# Stepwise edits to a nanobody against Aspergillus acylphosphatase

A lone leucine interrupts a polar, lysine-rich stretch of strand in Aspergillus acylphosphatase, the target of the nanobody (VHH) edited here.

Target sequence: MSAQRIAYKVHGTVQGVGYRDYTQRRAAEFGLKGWVKNTSDGLVEGEAQGDQNSVQKLIQELGKGPRLAHVTKLQKKDITPEEGENHYAVRQTSDSVVSFD

Starting binder: EVQLLESGGGEVQPGGSLRLSCAASGFTISDYWMSWYRQAPGKQREWVSTIFWLGSTKYAESVKGRFTISRDNAKNTLYLQMSSLRAEDTAVYYCAASGYSSSGNEYTPDGGDAYWGQGTLVTVKP

Computed backbone of the complex, before any changes:
């Protein structure tokens, strides 16, 4: 099967709680490519790409979060797969680039 | 039609135990994040515990070590085993199925898109 890619946005108490490191470690464990970042408005967002089962595992981990996180909403959507990624990156905090409107 | 029906509430002495059940119909509970919430009189609803669709669990700090969330997928039923109960555990307990299956675009247990039961009252006597 071709790879699945998703974009996601995580709401709640999700910054300052180790969320990005948690996400990167889980994504790497599942063999996923993509990125995660904090947004300027207090959320976490990112993209993940890999086989469907591995993407599903990451979605569960995004909803769970690390011990100190409290996730109140998780949004996701399918997006076009990309080529050339070889790892799951943590990016610098910046304005949101993922929209669900 | 989606329904969540809680049972197992009642009166109990401090230090006692109760097991709450939540029978679900109209959907398969293992496809959802299933949670327990509680609401004491005059207080806001408070998250208690969640079991995620792959079976991992998370607990509020106030109940960790005393409460255990579980499910029986064959019976489509969620459980909360409560032990070492205290007066502050007195509340109406609700089960909730948050969001939709993996094909959904949004998972919002606290955002109003969850399915909720009617609640079962747990009273821990003073």
């Amino acid at each position: 099967m071709s790879a699945q890619r998703i974009a996601y946005k995580v709401h709640g108490t999700v910054q300052g709680v180790g969320y990005r490191d948690y996400t990167q470690r889980r994504a790497a464990e599942f063999g996923l490519k993509g990125w995660v970042k904090n947004t300027s408005d207090g959320l976490v967002e990112g993209e993940a790409q890999g086989d469907q089962n591995s993407v599903q595992k990451l979605i569960q981990e995004l909803g769970k979060g690390p011990r100190l996180a409290h996730v109140t909403k998780l949004q996701k959507k399918d997006i076009t797969p990309e080529e050339g990624e070889n790892h799951y990156a943590v990016r610098q905090t910046s304005d949101s680039v993922v929209s669900f409107d | 039609e989606v329904q969540l029906l809680e049972s197992g509430g009642g009166e109990v002495q401090p230090g006692g135990s109760l097991r709450l059940s939540c029978a679900a119909s109209g959907f398969t509970i293992s496809d959802y994040w299933m949670s327990w919430y509680r609401q004491a009189p005059g207080k806001q609803r408070e998250w208690v515990s969640t079991i995620f669709w792959l079976g991992s669990t998370k607990y509020a700090e106030s109940v960790k070590g005393r409460f255990t969330i579980s499910r029986d997928n064959a019976k489509n039923t969620l459980y909360l085993q409560m032990s070492s109960l205290r007066a502050e555990d007195t509340a109406v307990y609700y089960c909730a199925a948050s969001g939709y299956s993996s094909s959904g675009n949004e998972y919002t247990p606290d955002g109003g898109d969850a399915y909720w039961g009617q609640g079962t009252l747990v009273t821990v006597k003073p």

All structures and changes in binding are computed, and none is confirmed by measurement. Each step edits the best design so far, called the reference, and is judged against it. Residues are numbered sequentially along each chain, without an antibody numbering scheme.

## Step 1: p.Pro109Tyr

For the p.Pro109Tyr variant, we expect stronger binding than for the starting design, which has no reliable placement on the target. The new CDR3 tyrosine rests against target Val71 and Thr72 and forms a backbone hydrogen bond with the latter. Proline lacks an amide hydrogen, so its removal may permit strand pairing while the ring adds contact. This variant becomes the reference.

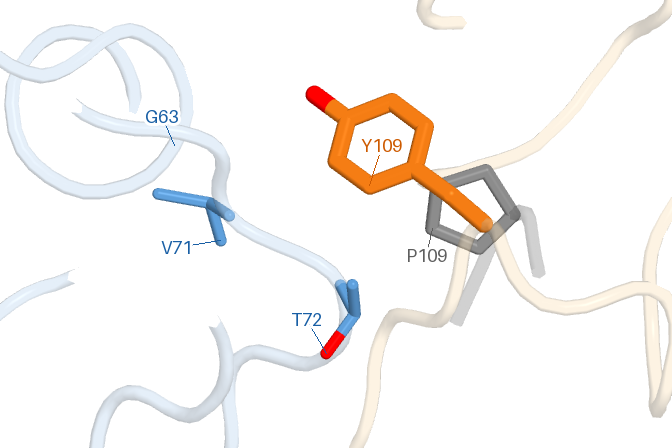
The p.Pro109Tyr edit, with the old side chain in gray, the new one in orange, and target Gly63, Val71 and Thr72 in blue. The close-ups each come from a single predicted structure, whose polar contacts are dashed; the text follows the consensus of the predictions, so the two can differ.

## Step 2: p.Trp33Asp

Relative to the reference, p.Trp33Asp is predicted to strongly disfavor complex formation. Trp33 in CDR1 covers target Gly63 and the strand's leucine, Leu74, whereas the variant cannot be placed reliably. A small carboxylate is probably a poor substitute for an indole on this nonpolar patch. The edit is dropped.

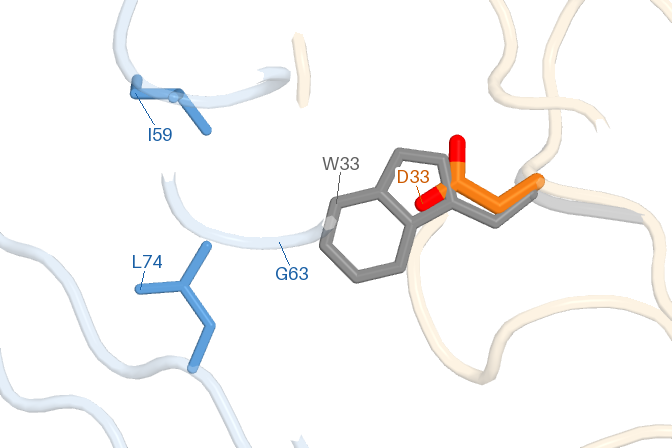
The p.Trp33Asp variant laid onto the reference pose, beside target Ile59, Gly63 and Leu74.

## Step 3: p.Asn105Asp

The binder with p.Asn105Asp is expected to bind less avidly than the reference. Asn105 in CDR3 pairs with target Lys76 through a main-chain hydrogen bond, and with aspartate the binding mode becomes uncertain. Aspartate could make the same bond, so the contacts do not explain the loss. Asn105 stays.

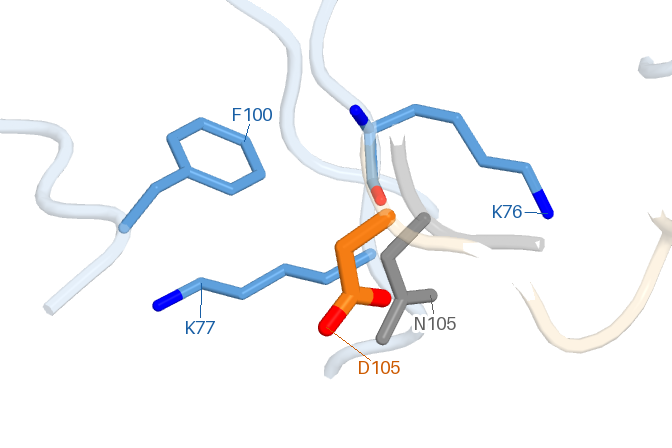
The p.Asn105Asp edit near target Lys76, Lys77 and Phe100.

## Step 4: p.Phe52Gln

The computed effect of p.Phe52Gln on binding is highly unfavorable. Phe52 in CDR2 lies along the target helix at Gln60, Gly63 and Lys64, and no dependable complex emerges with glutamine. Glycine leaves a shallow spot on a helix, which a flat ring plausibly covers better than a flexible amide. The reference stands.

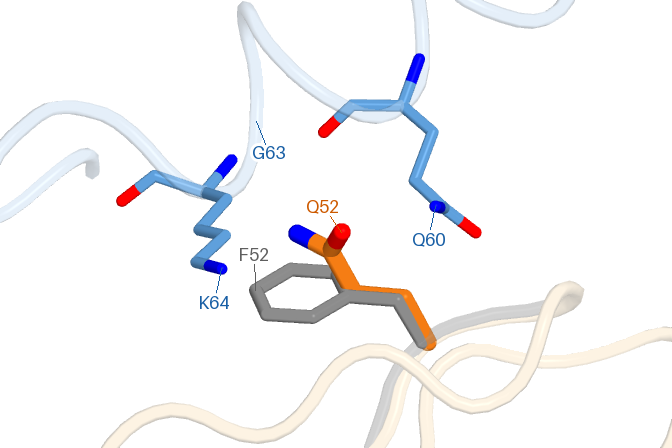
The p.Phe52Gln variant superposed on the reference pose, with target Gln60, Gly63 and Lys64.

## Step 5: p.Lys58Leu

The predicted consequence of p.Lys58Leu is weakened binding. Lys58 in CDR2 hydrogen-bonds to the backbone of target Lys64, Pro66 and Ala69 and leans against target Lys64 and Arg67. Its amine probably caps carbonyls exposed where the helix turns into a loop. Leucine cannot do this, and the variant, whose position is unresolved, is discarded.

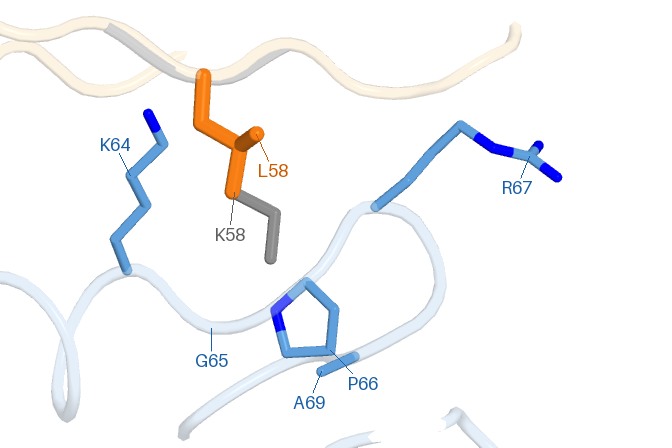
The p.Lys58Leu variant laid onto the reference pose, beside target Lys64, Pro66, Arg67 and Ala69.

## Step 6: p.Thr108Trp

With p.Thr108Trp, we expect binding to be weaker than that of the reference. Thr108 in CDR3 sits against target Lys73, while the tryptophan variant finds no well-defined fit. A compact, β-branched residue may suit this extended segment better than a bulky ring. Threonine is retained.

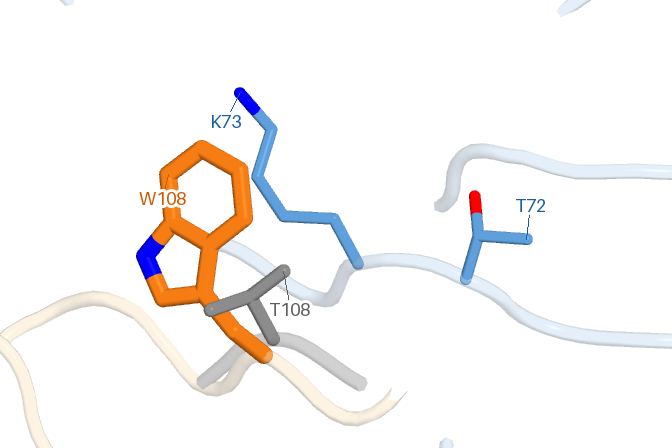
The p.Thr108Trp edit next to target Thr72 and Lys73.

## Step 7: p.Asn105Ile

In the model, p.Asn105Ile seems to greatly disfavor complex formation relative to the reference. The backbone link from binder Asn105 to target Lys76 gives way to an uncertain arrangement. Since aspartate also fares worse, asparagine may support the local shape of CDR3, although the contacts do not establish this. The edit is not kept.

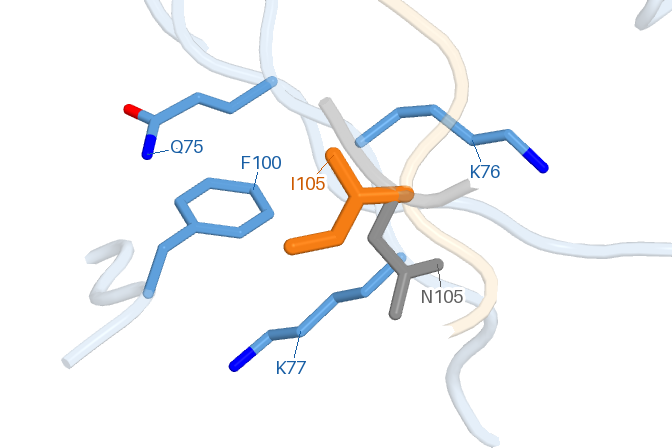
The p.Asn105Ile edit with target Gln75, Lys76, Lys77 and Phe100.

## Step 8: p.Phe52Ser

The binder with p.Phe52Ser is predicted to bind far less avidly than the reference. The edit removes the ring that meets target Gln60, Gly63 and Lys64, and no convincing complex remains. Polar replacements of different lengths now give the same result, suggesting a need for a broad aromatic face. The reference is unchanged.

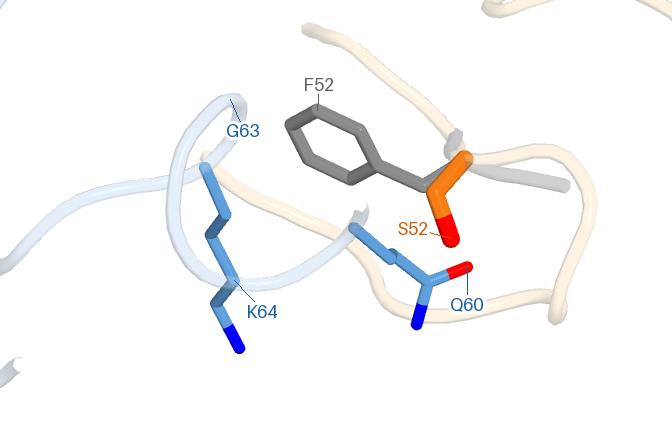
The p.Phe52Ser variant overlaid on the reference pose, with target Gln60, Gly63 and Lys64.

## Step 9: p.Lys58Asn and p.Tyr107Asn

Together, p.Lys58Asn and p.Tyr107Asn are computed to be unfavorable for binding. In the reference, binder Lys58 bonds to the target backbone at the helix end, while Tyr107 in CDR3 pairs with the backbone of target Leu74 and contacts Leu74 and Lys76. The variant has no settled orientation. Shorter reach at 58 or the lost ring at 107 could be responsible, and neither edit is kept.

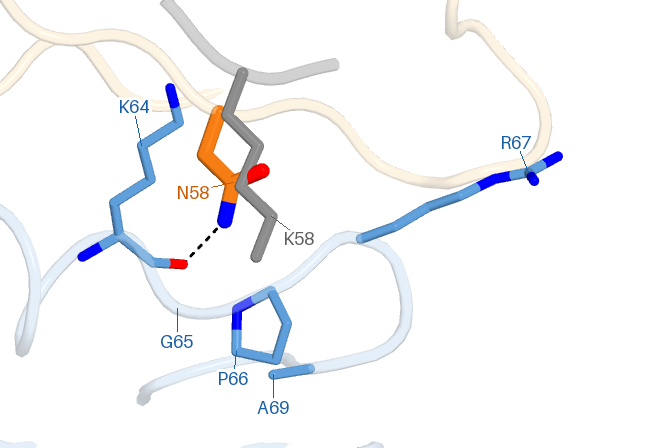
The p.Lys58Asn edit near target Lys64, Pro66, Arg67 and Ala69.

## Step 10: p.Phe52Tyr and p.Leu54Gly

The modelled consequence of p.Phe52Tyr with p.Leu54Gly is greatly weakened binding. Both CDR2 residues face the target helix, Phe52 at Gln60, Gly63 and Lys64, and Leu54 at Lys57 and Gln60. The Leu54 backbone also hydrogen-bonds to target Gln60. The variant cannot be positioned with confidence, and this step alone cannot separate the edits. The pair is set aside.

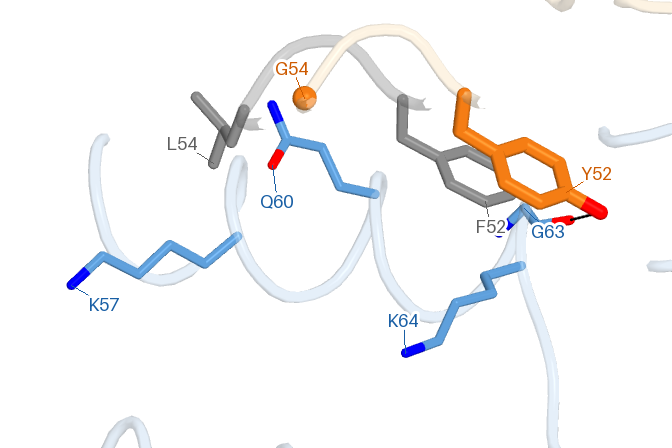
The p.Phe52Tyr and p.Leu54Gly edits beside target Lys57, Gln60, Gly63 and Lys64.

## Step 11: p.Phe52Tyr and p.Tyr100Trp

For the variant with p.Phe52Tyr and p.Tyr100Trp, we expect much stronger binding than for the reference. Tyr52 keeps the helix contacts of phenylalanine. In CDR3, Tyr100 has no consistent partner, but Trp100 reaches target Ile59, Leu74 and Lys76, spanning helix and strand. The larger ring is a plausible source of the gain, although neither edit is tested alone.

Elsewhere, binder Glu106 gains a salt bridge to target Lys77. Like charges also draw close, binder Glu106 to target Asp101 and binder Lys64 to target Arg67. Both edits enter the reference.

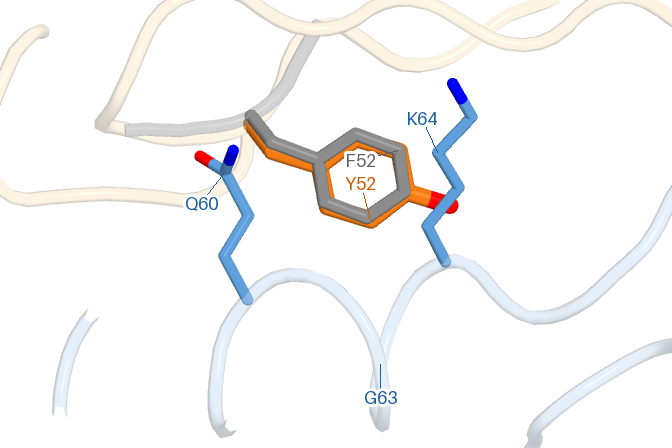
The p.Phe52Tyr edit with target Gln60, Gly63 and Lys64.

## Step 12: p.Leu54Gly

Relative to the new reference, p.Leu54Gly is predicted to sharply disfavor complex formation. Leucine engages target Lys57 and Gln60, whereas glycine only grazes Gln60. That glutamine also loses its contact with binder Tyr52 and its hydrogen bond with binder Ser56, so Leu54 appears to seat the surrounding loop. The same edit could account for step 10. Leucine is retained.

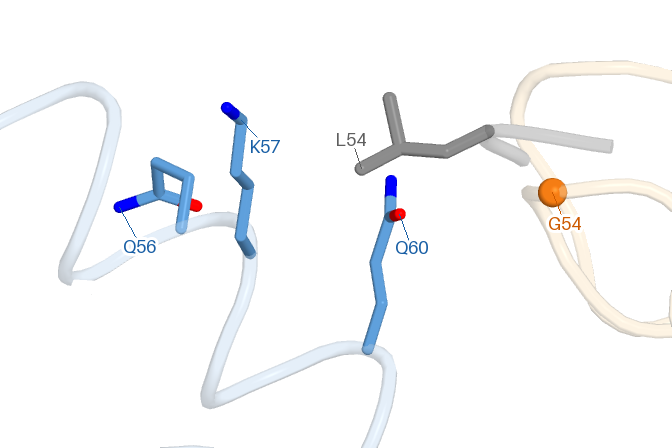
The p.Leu54Gly edit near target Gln56, Lys57 and Gln60.

## Step 13: p.Tyr52Gly

The binder with p.Tyr52Gly is expected to bind much less avidly than the reference. With no side chain to lay across target Gln60, Gly63 and Lys64, it has no clear binding mode. Glycine thus joins glutamine and serine in pointing to an aromatic requirement, and Tyr52 stays.

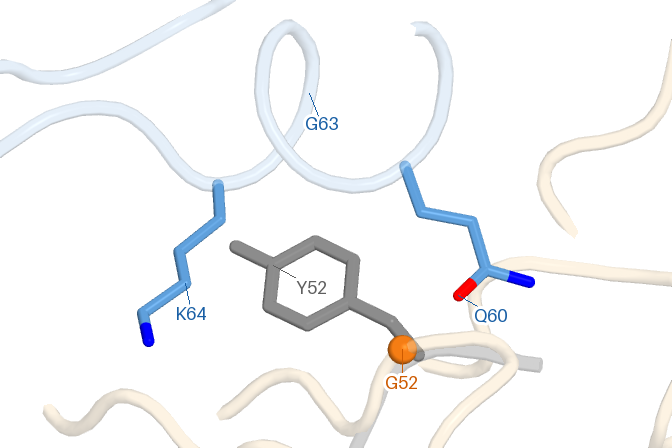
The p.Tyr52Gly edit beside target Gln60, Gly63 and Lys64.

## Step 14: p.Thr108Lys

The predicted effect of p.Thr108Lys on binding is very unfavorable. Binder Thr108 now contacts target Gln75 as well as Lys73, and lysine leaves the complex ill defined. Repulsion from the lysine-rich strand may contribute, but the loss with neutral tryptophan suggests that shape also matters. The edit is dropped.

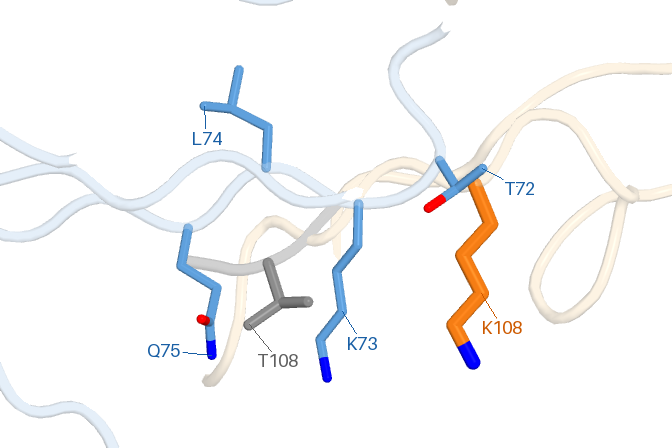
The p.Thr108Lys variant laid onto the reference pose, along target Thr72, Lys73, Leu74 and Gln75.

## Step 15: p.Glu106Tyr

The computed consequence of p.Glu106Tyr is severely weakened binding. Glu106 in CDR3 lies against target Lys77 and Phe100, forms a salt bridge with Lys77 and hydrogen-bonds to the backbone of target Asp101. Tyrosine touches the same residues but makes neither polar bond. Those bonds apparently outweigh relief from the like-charge pairings, both at target Asp101 and between binder Lys64 and target Arg67. Glutamate stays.

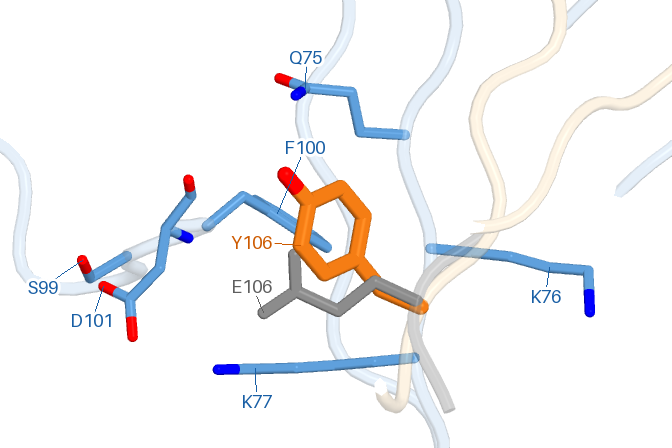
The p.Glu106Tyr edit among target residues including Lys77, Phe100 and Asp101.

## Step 16: p.Thr108Ala

For p.Thr108Ala, we expect far weaker binding than for the reference. Threonine's packing against target Lys73 and Gln75 gives way to glancing contact with Leu74 and Gln75. The salt bridge from binder Glu106 to target Lys77 disappears, as does the approach of binder Lys64 to target Arg67. With larger and smaller replacements both disfavored, threonine probably combines a good fit with a preference for strand geometry, and it is retained.

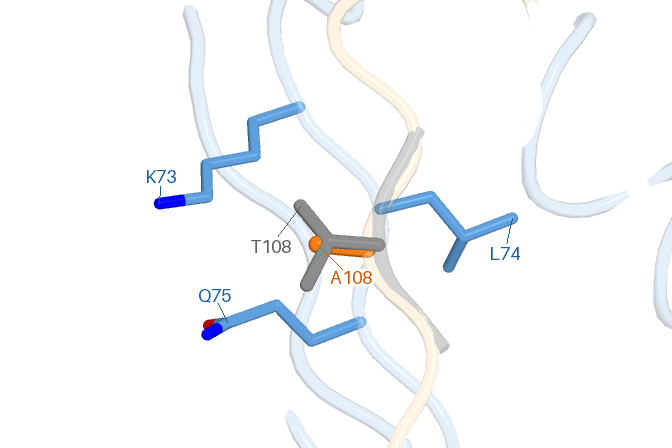
The p.Thr108Ala edit with target Lys73, Leu74 and Gln75.

## Step 17: p.Leu54Val and p.Tyr109Arg

In the model, p.Leu54Val with p.Tyr109Arg seems to heavily disfavor complex formation. In the reference, binder Leu54 meets target Lys57 and Gln60, and the Tyr109 backbone now pairs with target Leu74, a shift in register since step 1. The variant yields no trustworthy arrangement. Valine may reach the helix poorly, or arginine may be repelled by the strand's lysines, but the effects cannot be separated. Neither edit is kept.

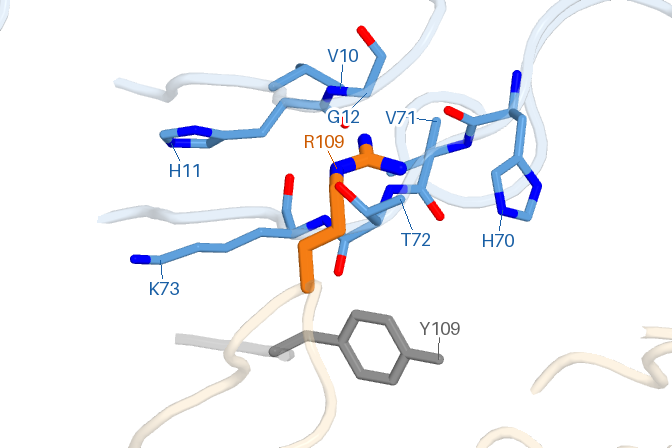
The p.Tyr109Arg edit overlaid on the reference pose, near target residues including His70, Val71, Thr72 and Lys73.

## Step 18: p.Gly111Lys

The binder with p.Gly111Lys is predicted to bind more avidly than the reference. This CDR3 position keeps its main-chain hydrogen bond with target Thr72 and now also rests against that residue. The backbone of binder Thr57 gains a hydrogen bond to target Lys64. No salt bridge appears, so the benefit may come from added contact and a less flexible backbone. The edit is carried forward.

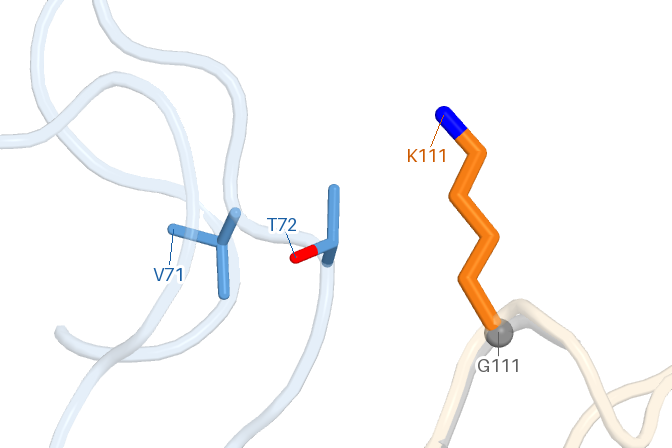
The p.Gly111Lys edit next to target Val71 and Thr72.

## Step 19: p.Trp33Gln and p.Ser56Asn

The combination of p.Trp33Gln and p.Ser56Asn is computed to be unfavorable for binding. Where Trp33 covers target Gly63 and Leu74, glutamine merely brushes Gly63. In CDR2, position 56 trades a hydrogen bond to target Lys64 for one to target Glu61 and contact with target Gln60. Binder Thr57 also loses its bond to target Lys64. Losing the indole is a likely cause, given step 2, but the share of Asn56 is unknown. Both edits are dropped.

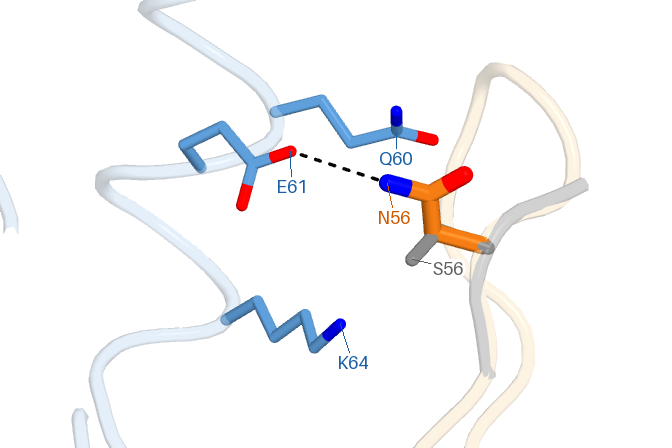
The p.Ser56Asn edit beside target Gln60, Glu61 and Lys64.

## The resulting design

The best design is the step 18 variant, which carries p.Phe52Tyr, p.Tyr100Trp, p.Pro109Tyr and p.Gly111Lys. Its interface is modelled with confidence, and its predicted binding is far better than that of the start.

Final binder: EVQLLESGGGEVQPGGSLRLSCAASGFTISDYWMSWYRQAPGKQREWVSTIYWLGSTKYAESVKGRFTISRDNAKNTLYLQMSSLRAEDTAVYYCAASGWSSSGNEYTYDKGDAYWGQGTLVTVKP

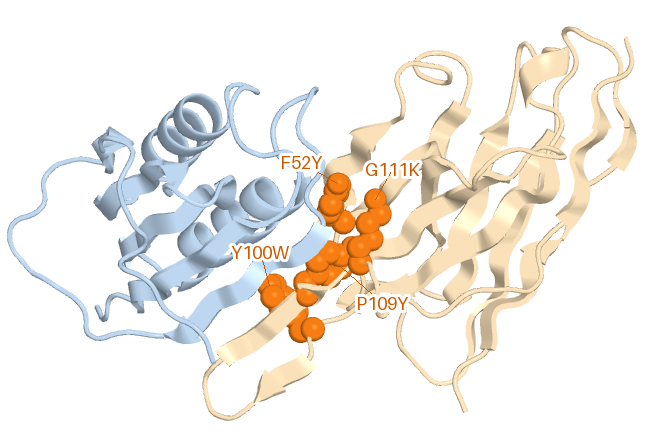
The whole final complex, with the target in pale blue, the binder in pale orange and side chains that differ from the start as orange spheres.

## What the target wants from a binder

The predictions favor large rings over the patch formed by target Ile59, Gly63 and Leu74: tryptophan at binder position 33, phenylalanine or tyrosine at 52, and probably tryptophan at 100. Binder Trp53, which is never varied, and Leu54 extend the nonpolar cover along the helix.

They also favor a CDR3 that pairs as a strand, with the backbones of binder Tyr107, Tyr109 and Lys111 meeting target Lys76, Leu74 and Thr72, respectively. Within it, threonine is preferred at 108, tyrosine over proline at 109, and lysine over glycine at 111. Charged residues hold the margins: binder Lys58 bonds to the backbone at the helix end, Glu106 pairs with target Lys77, and the untested framework Glu61 pairs with target Arg67.

The predictions argue against small or polar substitutes for the rings at binder positions 33 and 52, glycine at 54, aspartate or isoleucine at 105, and larger or smaller residues at 108. They also discourage trading the polar bonds of binder Lys58 or Glu106 for nonpolar contact alone.